Side-chain replacements in a minibinder against a GntR family regulator

A serine in a surface loop sits at the centre of this site, offering hydrogen bonds to a binder chain that runs alongside it. The target is a GntR family transcriptional regulator/aminotransferase from Pseudomonadota, possibly a single domain of it, and the binder is an 86-residue minibinder.

Target sequence: MRDTLELQQGAMLAAAARYFPAATRVTRPAGGYFLWFEFPEQVDSLQVFQMALAQGISLAPGPIFSASQRFKNCARLNYGTPWDERSEQAMAMLGRIIASF

Starting binder: SDDDFDLDDEVDVDDDLYVNLGLTKRDLRAMVDLLIQMFKDGKISKKEFKRNIKVLIKIYRRDGILTPEEEKEIVKEVKDVIKKNQ

The serine is the target's S58. A binder loop lies against it, while two binder helices cover the nearby target helix carrying F49 and L53. Every structure and outcome here comes from prediction, and nothing has been measured. Each round is compared with the baseline, the best design so far.

Round 1 makes the replacement L23K in the binder loop, where leucine rests against the target's S58, L59 and A60. The variant scores far above the start and becomes the baseline. Lysine reaches instead to target N78 and hydrogen-bonds to T81, while binder G22 gains a backbone bond to S58. A long chain with a polar tip probably suits these polar neighbours and lets the loop settle differently.

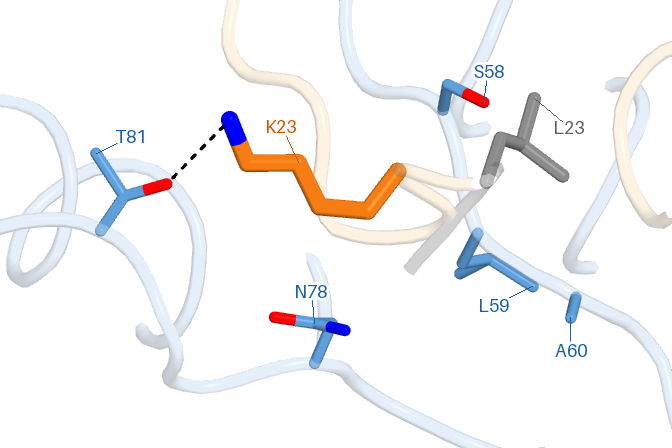
L23K, with the old side chain gray, the new one orange, and target S58, L59, A60, N78 and T81 blue. Dashes in these pictures mark polar contacts in a single prediction; the description keeps to bonds found in a majority of the models.

Round 2 tries D27P in the binder's first helix, at an aspartate that forms a salt bridge with target R76. It scores far below the baseline. Proline only grazes target A60, I64 and R76. The lost charge pair is a likely cost, and proline, which lacks a backbone NH, may also disturb the helix.

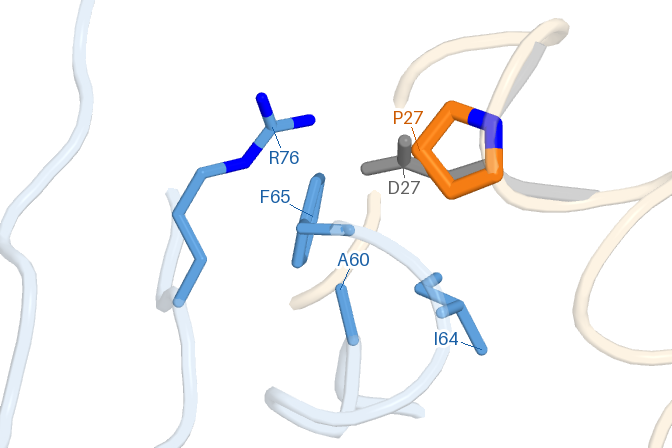
D27P beside target A60, I64, F65 and R76.

In round 3, N52T changes a second-helix asparagine lying against target L53. The result is far below the baseline. Threonine still touches L53, though binder I59 loses contact with target I57. The local contacts explain little, but threonine branches close to the backbone, a shape that may sit poorly in this helix.

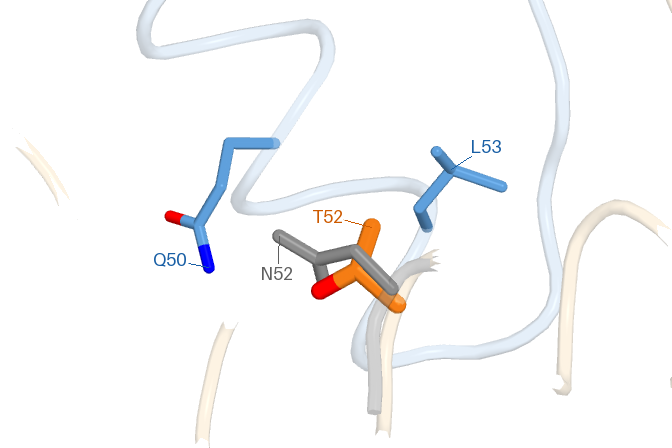
N52T with target Q50 and L53.

Further along that helix, round 4 tests I59W, where isoleucine nestles against target G56, I57 and S58. This scores far below the baseline. The variant cannot be placed on the target with confidence, so its contacts are unknown. Tryptophan may simply be too large for the space.

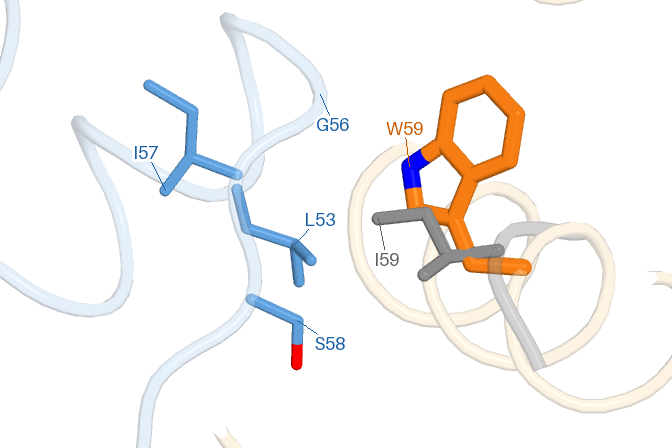
I59W near target L53, G56, I57 and S58.

Round 5 introduces L21K in the binder loop. The leucine touches target I57, L59 and L77, and its backbone pairs with those of S58 and N78. Lysine scores far below the baseline. It keeps a backbone bond to N78, but the binder shifts, and its Y18 and V19 lose their contacts with target G56. A charge seems poorly suited to this hydrophobic patch.

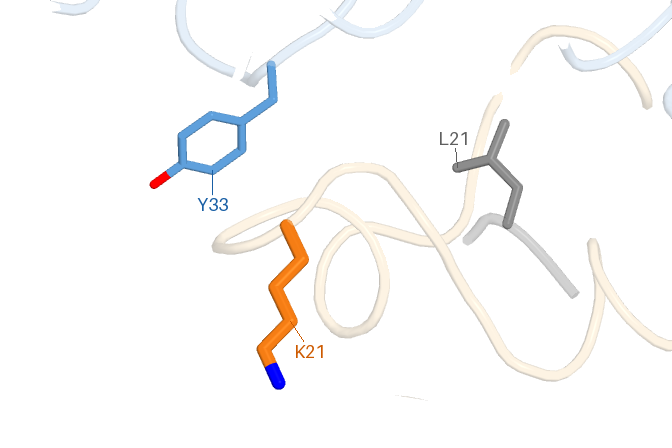
L21K near target Y33, with the old binder laid onto the new pose.

Round 6 makes N52D, at the asparagine beside target L53. The variant scores about level with the baseline and is not carried forward. Aspartate keeps the L53 contact and hydrogen-bonds to target Q50, while binder R51 loses its bond to the backbone of target A54. Its close resemblance to asparagine in shape may explain the tolerance.

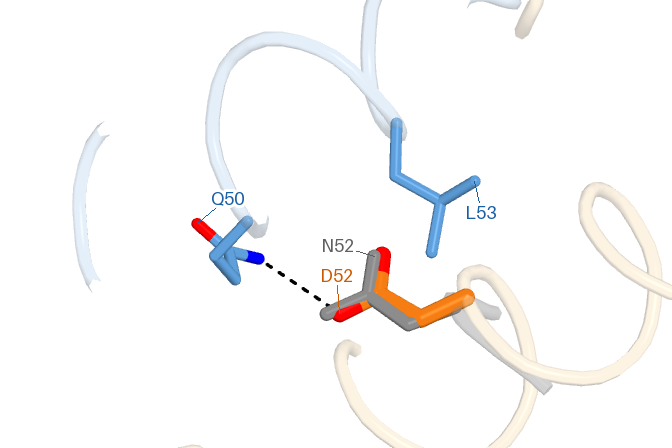
N52D with target Q50 and L53.

Round 7 pairs L21Q with L34Y. Binder L21 lies among target I57, L59 and L77, and binder L34, in the first helix, meets target L46, F49 and I64. Together they score far below the baseline. Glutamine keeps bonds to S58 and N78 but leaves I57, while tyrosine trades I64 for a hydrogen bond to target Q50. Both bring polar groups to hydrophobic surfaces, and either could be responsible.

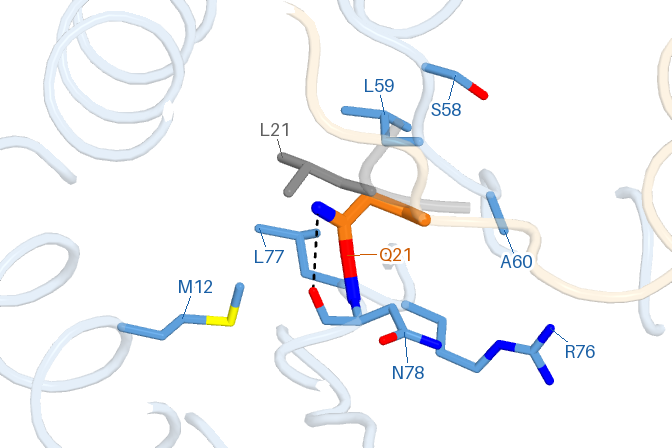
L21Q among target M12, S58, L59, A60, R76, L77 and N78.

Round 8 combines V19I and L34H. The loop valine touches target R86 and A90 and pairs its backbone with G56 and S58, while the leucine covers target L46, F49 and I64. The pair scores far below the baseline. Isoleucine preserves the valine's contacts, whereas histidine retains only L46. That points toward L34H, although neither replacement is tested alone.

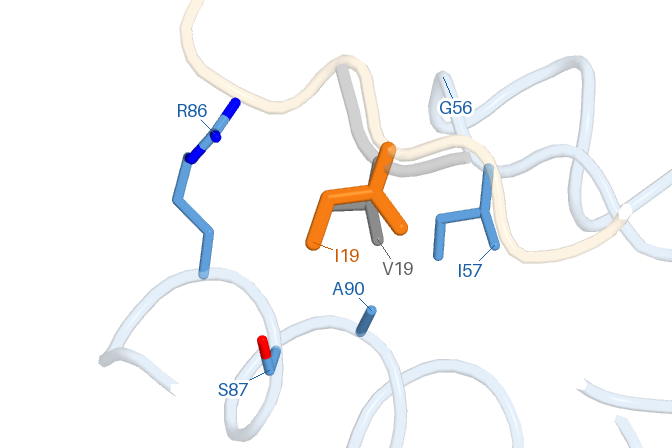
V19I with target G56, I57, R86, S87 and A90.

In round 9, N20Q lengthens a loop residue that only brushes target S58. It scores far below the baseline. Glutamine makes equally little contact, but binder K23 loses its bond to target T81, and binder I59 parts from target I57 and S58. The harm may be indirect, through a change in how the loop sits.

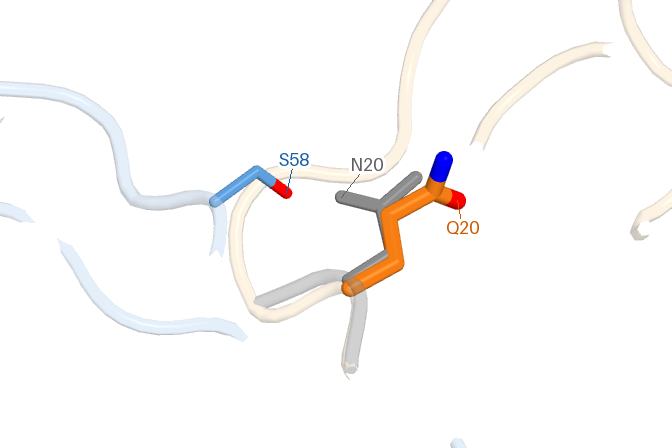
N20Q beside target S58.

Round 10 tries K23Y, at the lysine that lies along target N78 and bonds to T81. Tyrosine scores below the baseline. Its ring touches both residues, but the hydrogen bond is gone, which suggests that lysine's flexible polar tip contributes something that contact alone does not.

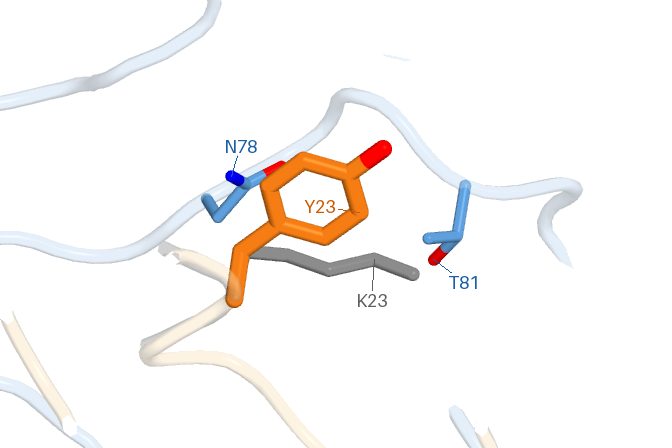
K23Y with target N78 and T81.

Round 11 makes L35Y in the first helix, where leucine leans on target F49. The variant scores below the baseline. Tyrosine keeps F49 and adds target Q50 and L53, while binder R51 loses its packing against target A54. The larger ring may crowd the meeting of the helices, so touching more residues need not mean fitting better.

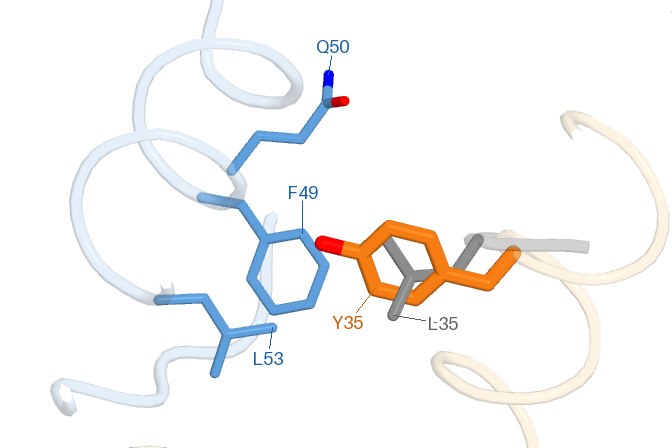
L35Y against target F49, Q50 and L53.

One helical turn earlier, round 12 tests M31Q, at a methionine touching target F49, L59 and A60. This scores far below the baseline. Glutamine stays on F49 and hydrogen-bonds to target S58 and the backbone of L59. Those bonds probably fail to repay the cost of taking an amide out of water and giving up hydrophobic contact.

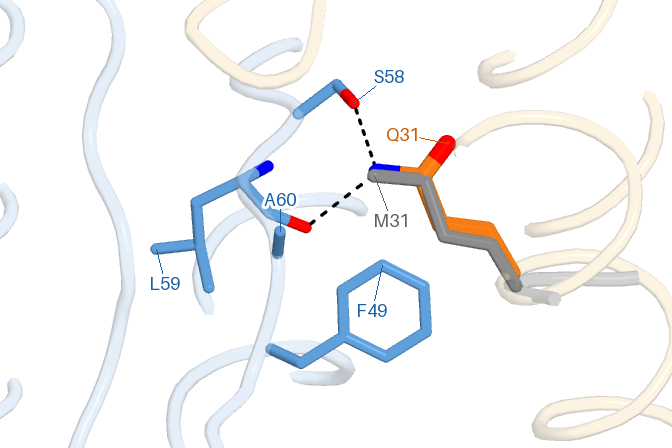
M31Q with target F49, S58, L59 and A60.

Round 13 joins D27F and L34K, changing the aspartate paired with target R76 and the leucine on target L46, F49 and I64. The combination scores far below the baseline. Phenylalanine contacts target I64, F65 and R76 without a salt bridge. Lysine leaves F49, reaches target P63 and bonds to Q69. Removing a matched charge and placing a new one on a hydrophobic surface are both plausible costs.

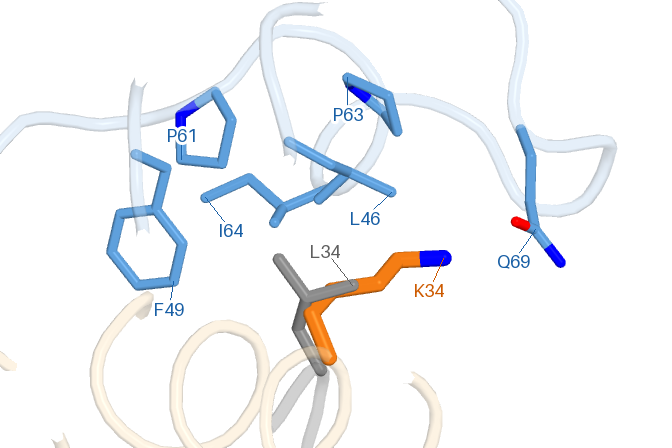
L34K among target L46, F49, P61, P63, I64 and Q69.

In round 14, L21A shortens the leucine that sits among target I57, L59 and L77. Alanine scores far below the baseline. It makes only faint contact with target N78, and the backbone bonds at this position disappear, along with that between binder V19 and target G56. Since alanine adds no polarity, the leucine's bulk appears to hold this stretch of loop in place.

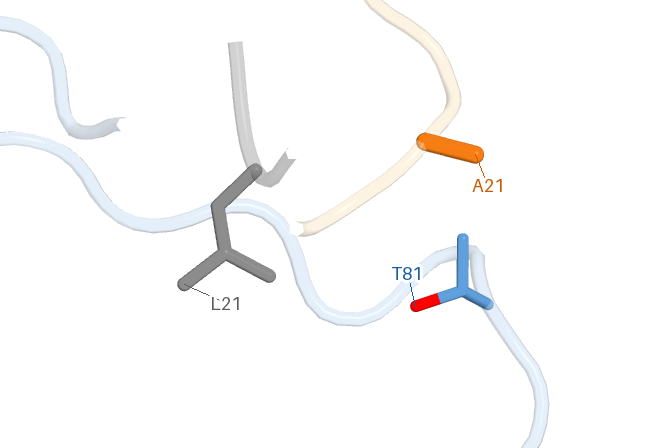
L21A near target T81, with the old binder laid onto the new pose.

Round 15 makes Y18L and N52L together. The loop tyrosine touches target G56, and the asparagine touches target L53. The variant scores above the baseline, and both replacements are carried forward. Binder L18 keeps the G56 contact, while L52 spans target L53 and A54. Leucine favors helices and plausibly suits that nonpolar surface, but the gain cannot be assigned to either replacement alone.

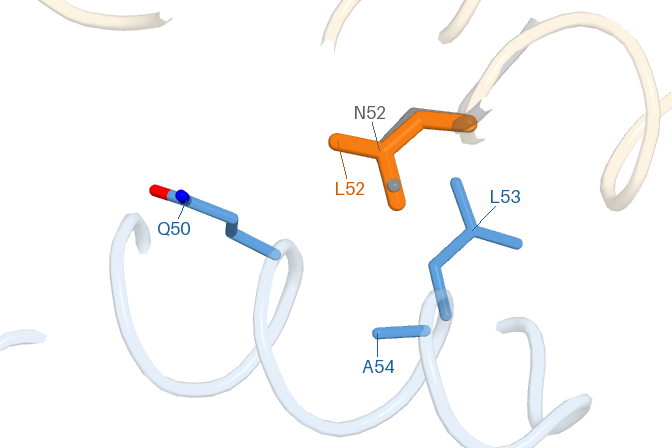
N52L with target Q50, L53 and A54.

Round 16 tries G22A, at a loop glycine whose backbone bonds to target S58. Scoring above the baseline, this design takes its place. Alanine keeps the bond and sets its methyl group against target S58 and L59, although binder M31 loses contact with target L59 and A60. The methyl probably fills a small gap and may also make the loop less flexible.

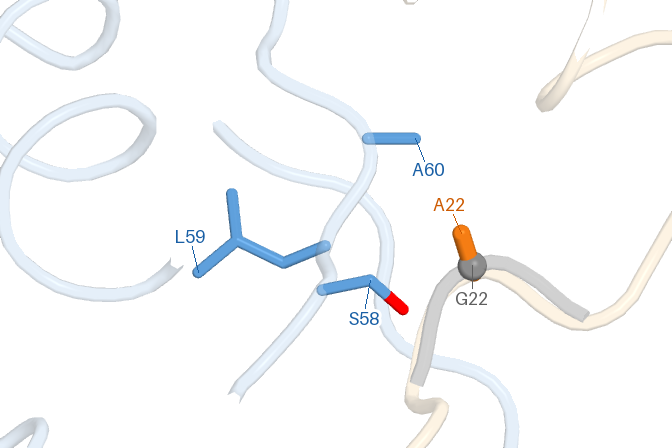
G22A beside target S58, L59 and A60.

Round 17 combines L21E and L35G. Binder L21 now touches target I57 and L77 and bonds through its backbone to S58 and N78, while binder L35 rests on target F49. The pair scores far below the baseline, and no reliable placement emerges. A charge in the hydrophobic patch and a flexible glycine in the helix could each account for this.

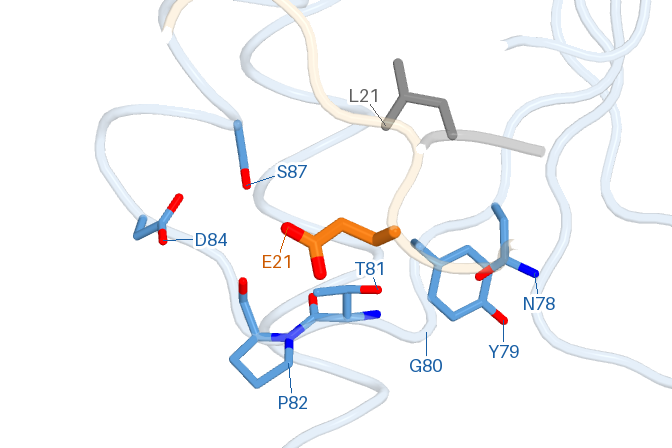
L21E laid onto the earlier design's pose, near target N78, Y79, G80, T81, P82, D84 and S87.

Round 18 tests V19M with A22L. The valine's side chain meets target R86 and A90, and the alanine's meets target S58 and L59. This variant scores below the baseline. Methionine keeps the valine's contacts and adds target S87. Leucine reaches target A60 and bonds to N78 but loses the backbone pairing with S58, and binder K23 releases target T81. Crowding at position 22 is a reasonable guess, though V19M may contribute.

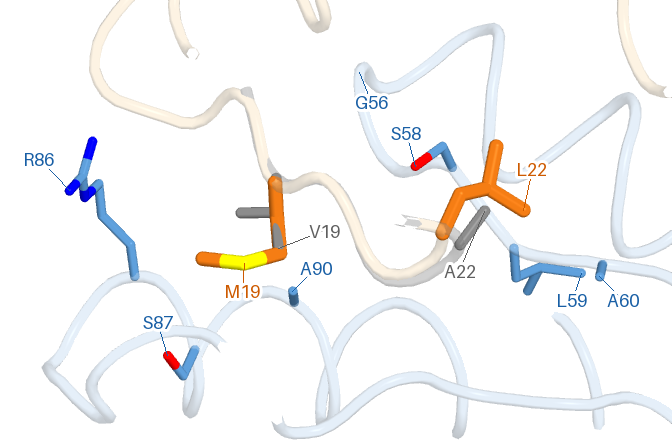
V19M and A22L with target G56, S58, L59, A60, R86, S87 and A90.

Round 19 makes R62P in the second helix, where arginine lies near the like charge of target R86. The two designs score about the same, and the baseline stands. Proline has no consistent target contact, while binder D16 gains a backbone hydrogen bond to R86. Either the repulsion matters little, or relieving it is offset by proline's cost to the helix.

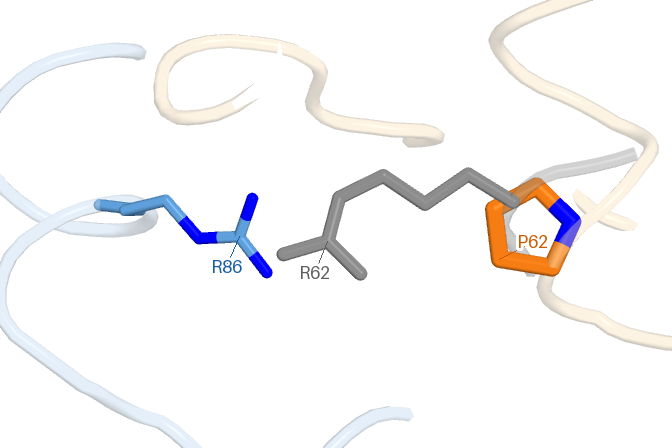
R62P near target R86.

The best design overall is the one from round 16, carrying Y18L, G22A, L23K and N52L. It scores far above the start, and its interface is predicted with confidence.

Final binder: SDDDFDLDDEVDVDDDLLVNLAKTKRDLRAMVDLLIQMFKDGKISKKEFKRLIKVLIKIYRRDGILTPEEEKEIVKEVKDVIKKNQ

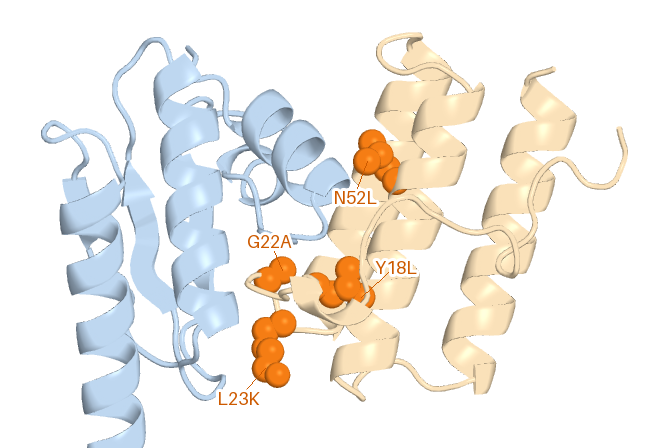
The final complex, with the target pale blue, the binder pale orange, and side chains that differ from the start as orange spheres.

The predictions favor a binder loop whose backbone pairs with target G56, S58 and N78. Within that loop they favor leucine at 21 against target I57 and L77, a small alanine at 22, and lysine at 23 reaching target T81. Asparagine at 20 is preferred to glutamine despite its modest contact. Valine at 19 is retained, though its alternatives appear only alongside other replacements.

In the binder's first helix, the favored pattern is aspartate at 27 opposite target R76, followed by hydrophobic M31, L34 and L35 around target F49, with the evidence for L34 coming only from paired replacements. In the second helix it is isoleucine at 59 and leucine at 52, the latter supported together with leucine at 18 in the loop. Binder position 62 seems more tolerant.

The predictions argue against shrinking or charging binder position 21, bringing polar groups onto the surface around target F49, and placing proline at binder position 27, threonine at 52, or large rings at 23, 35 and 59. Extra hydrogen bonds are not expected to strengthen binding when they come at the expense of hydrophobic fit.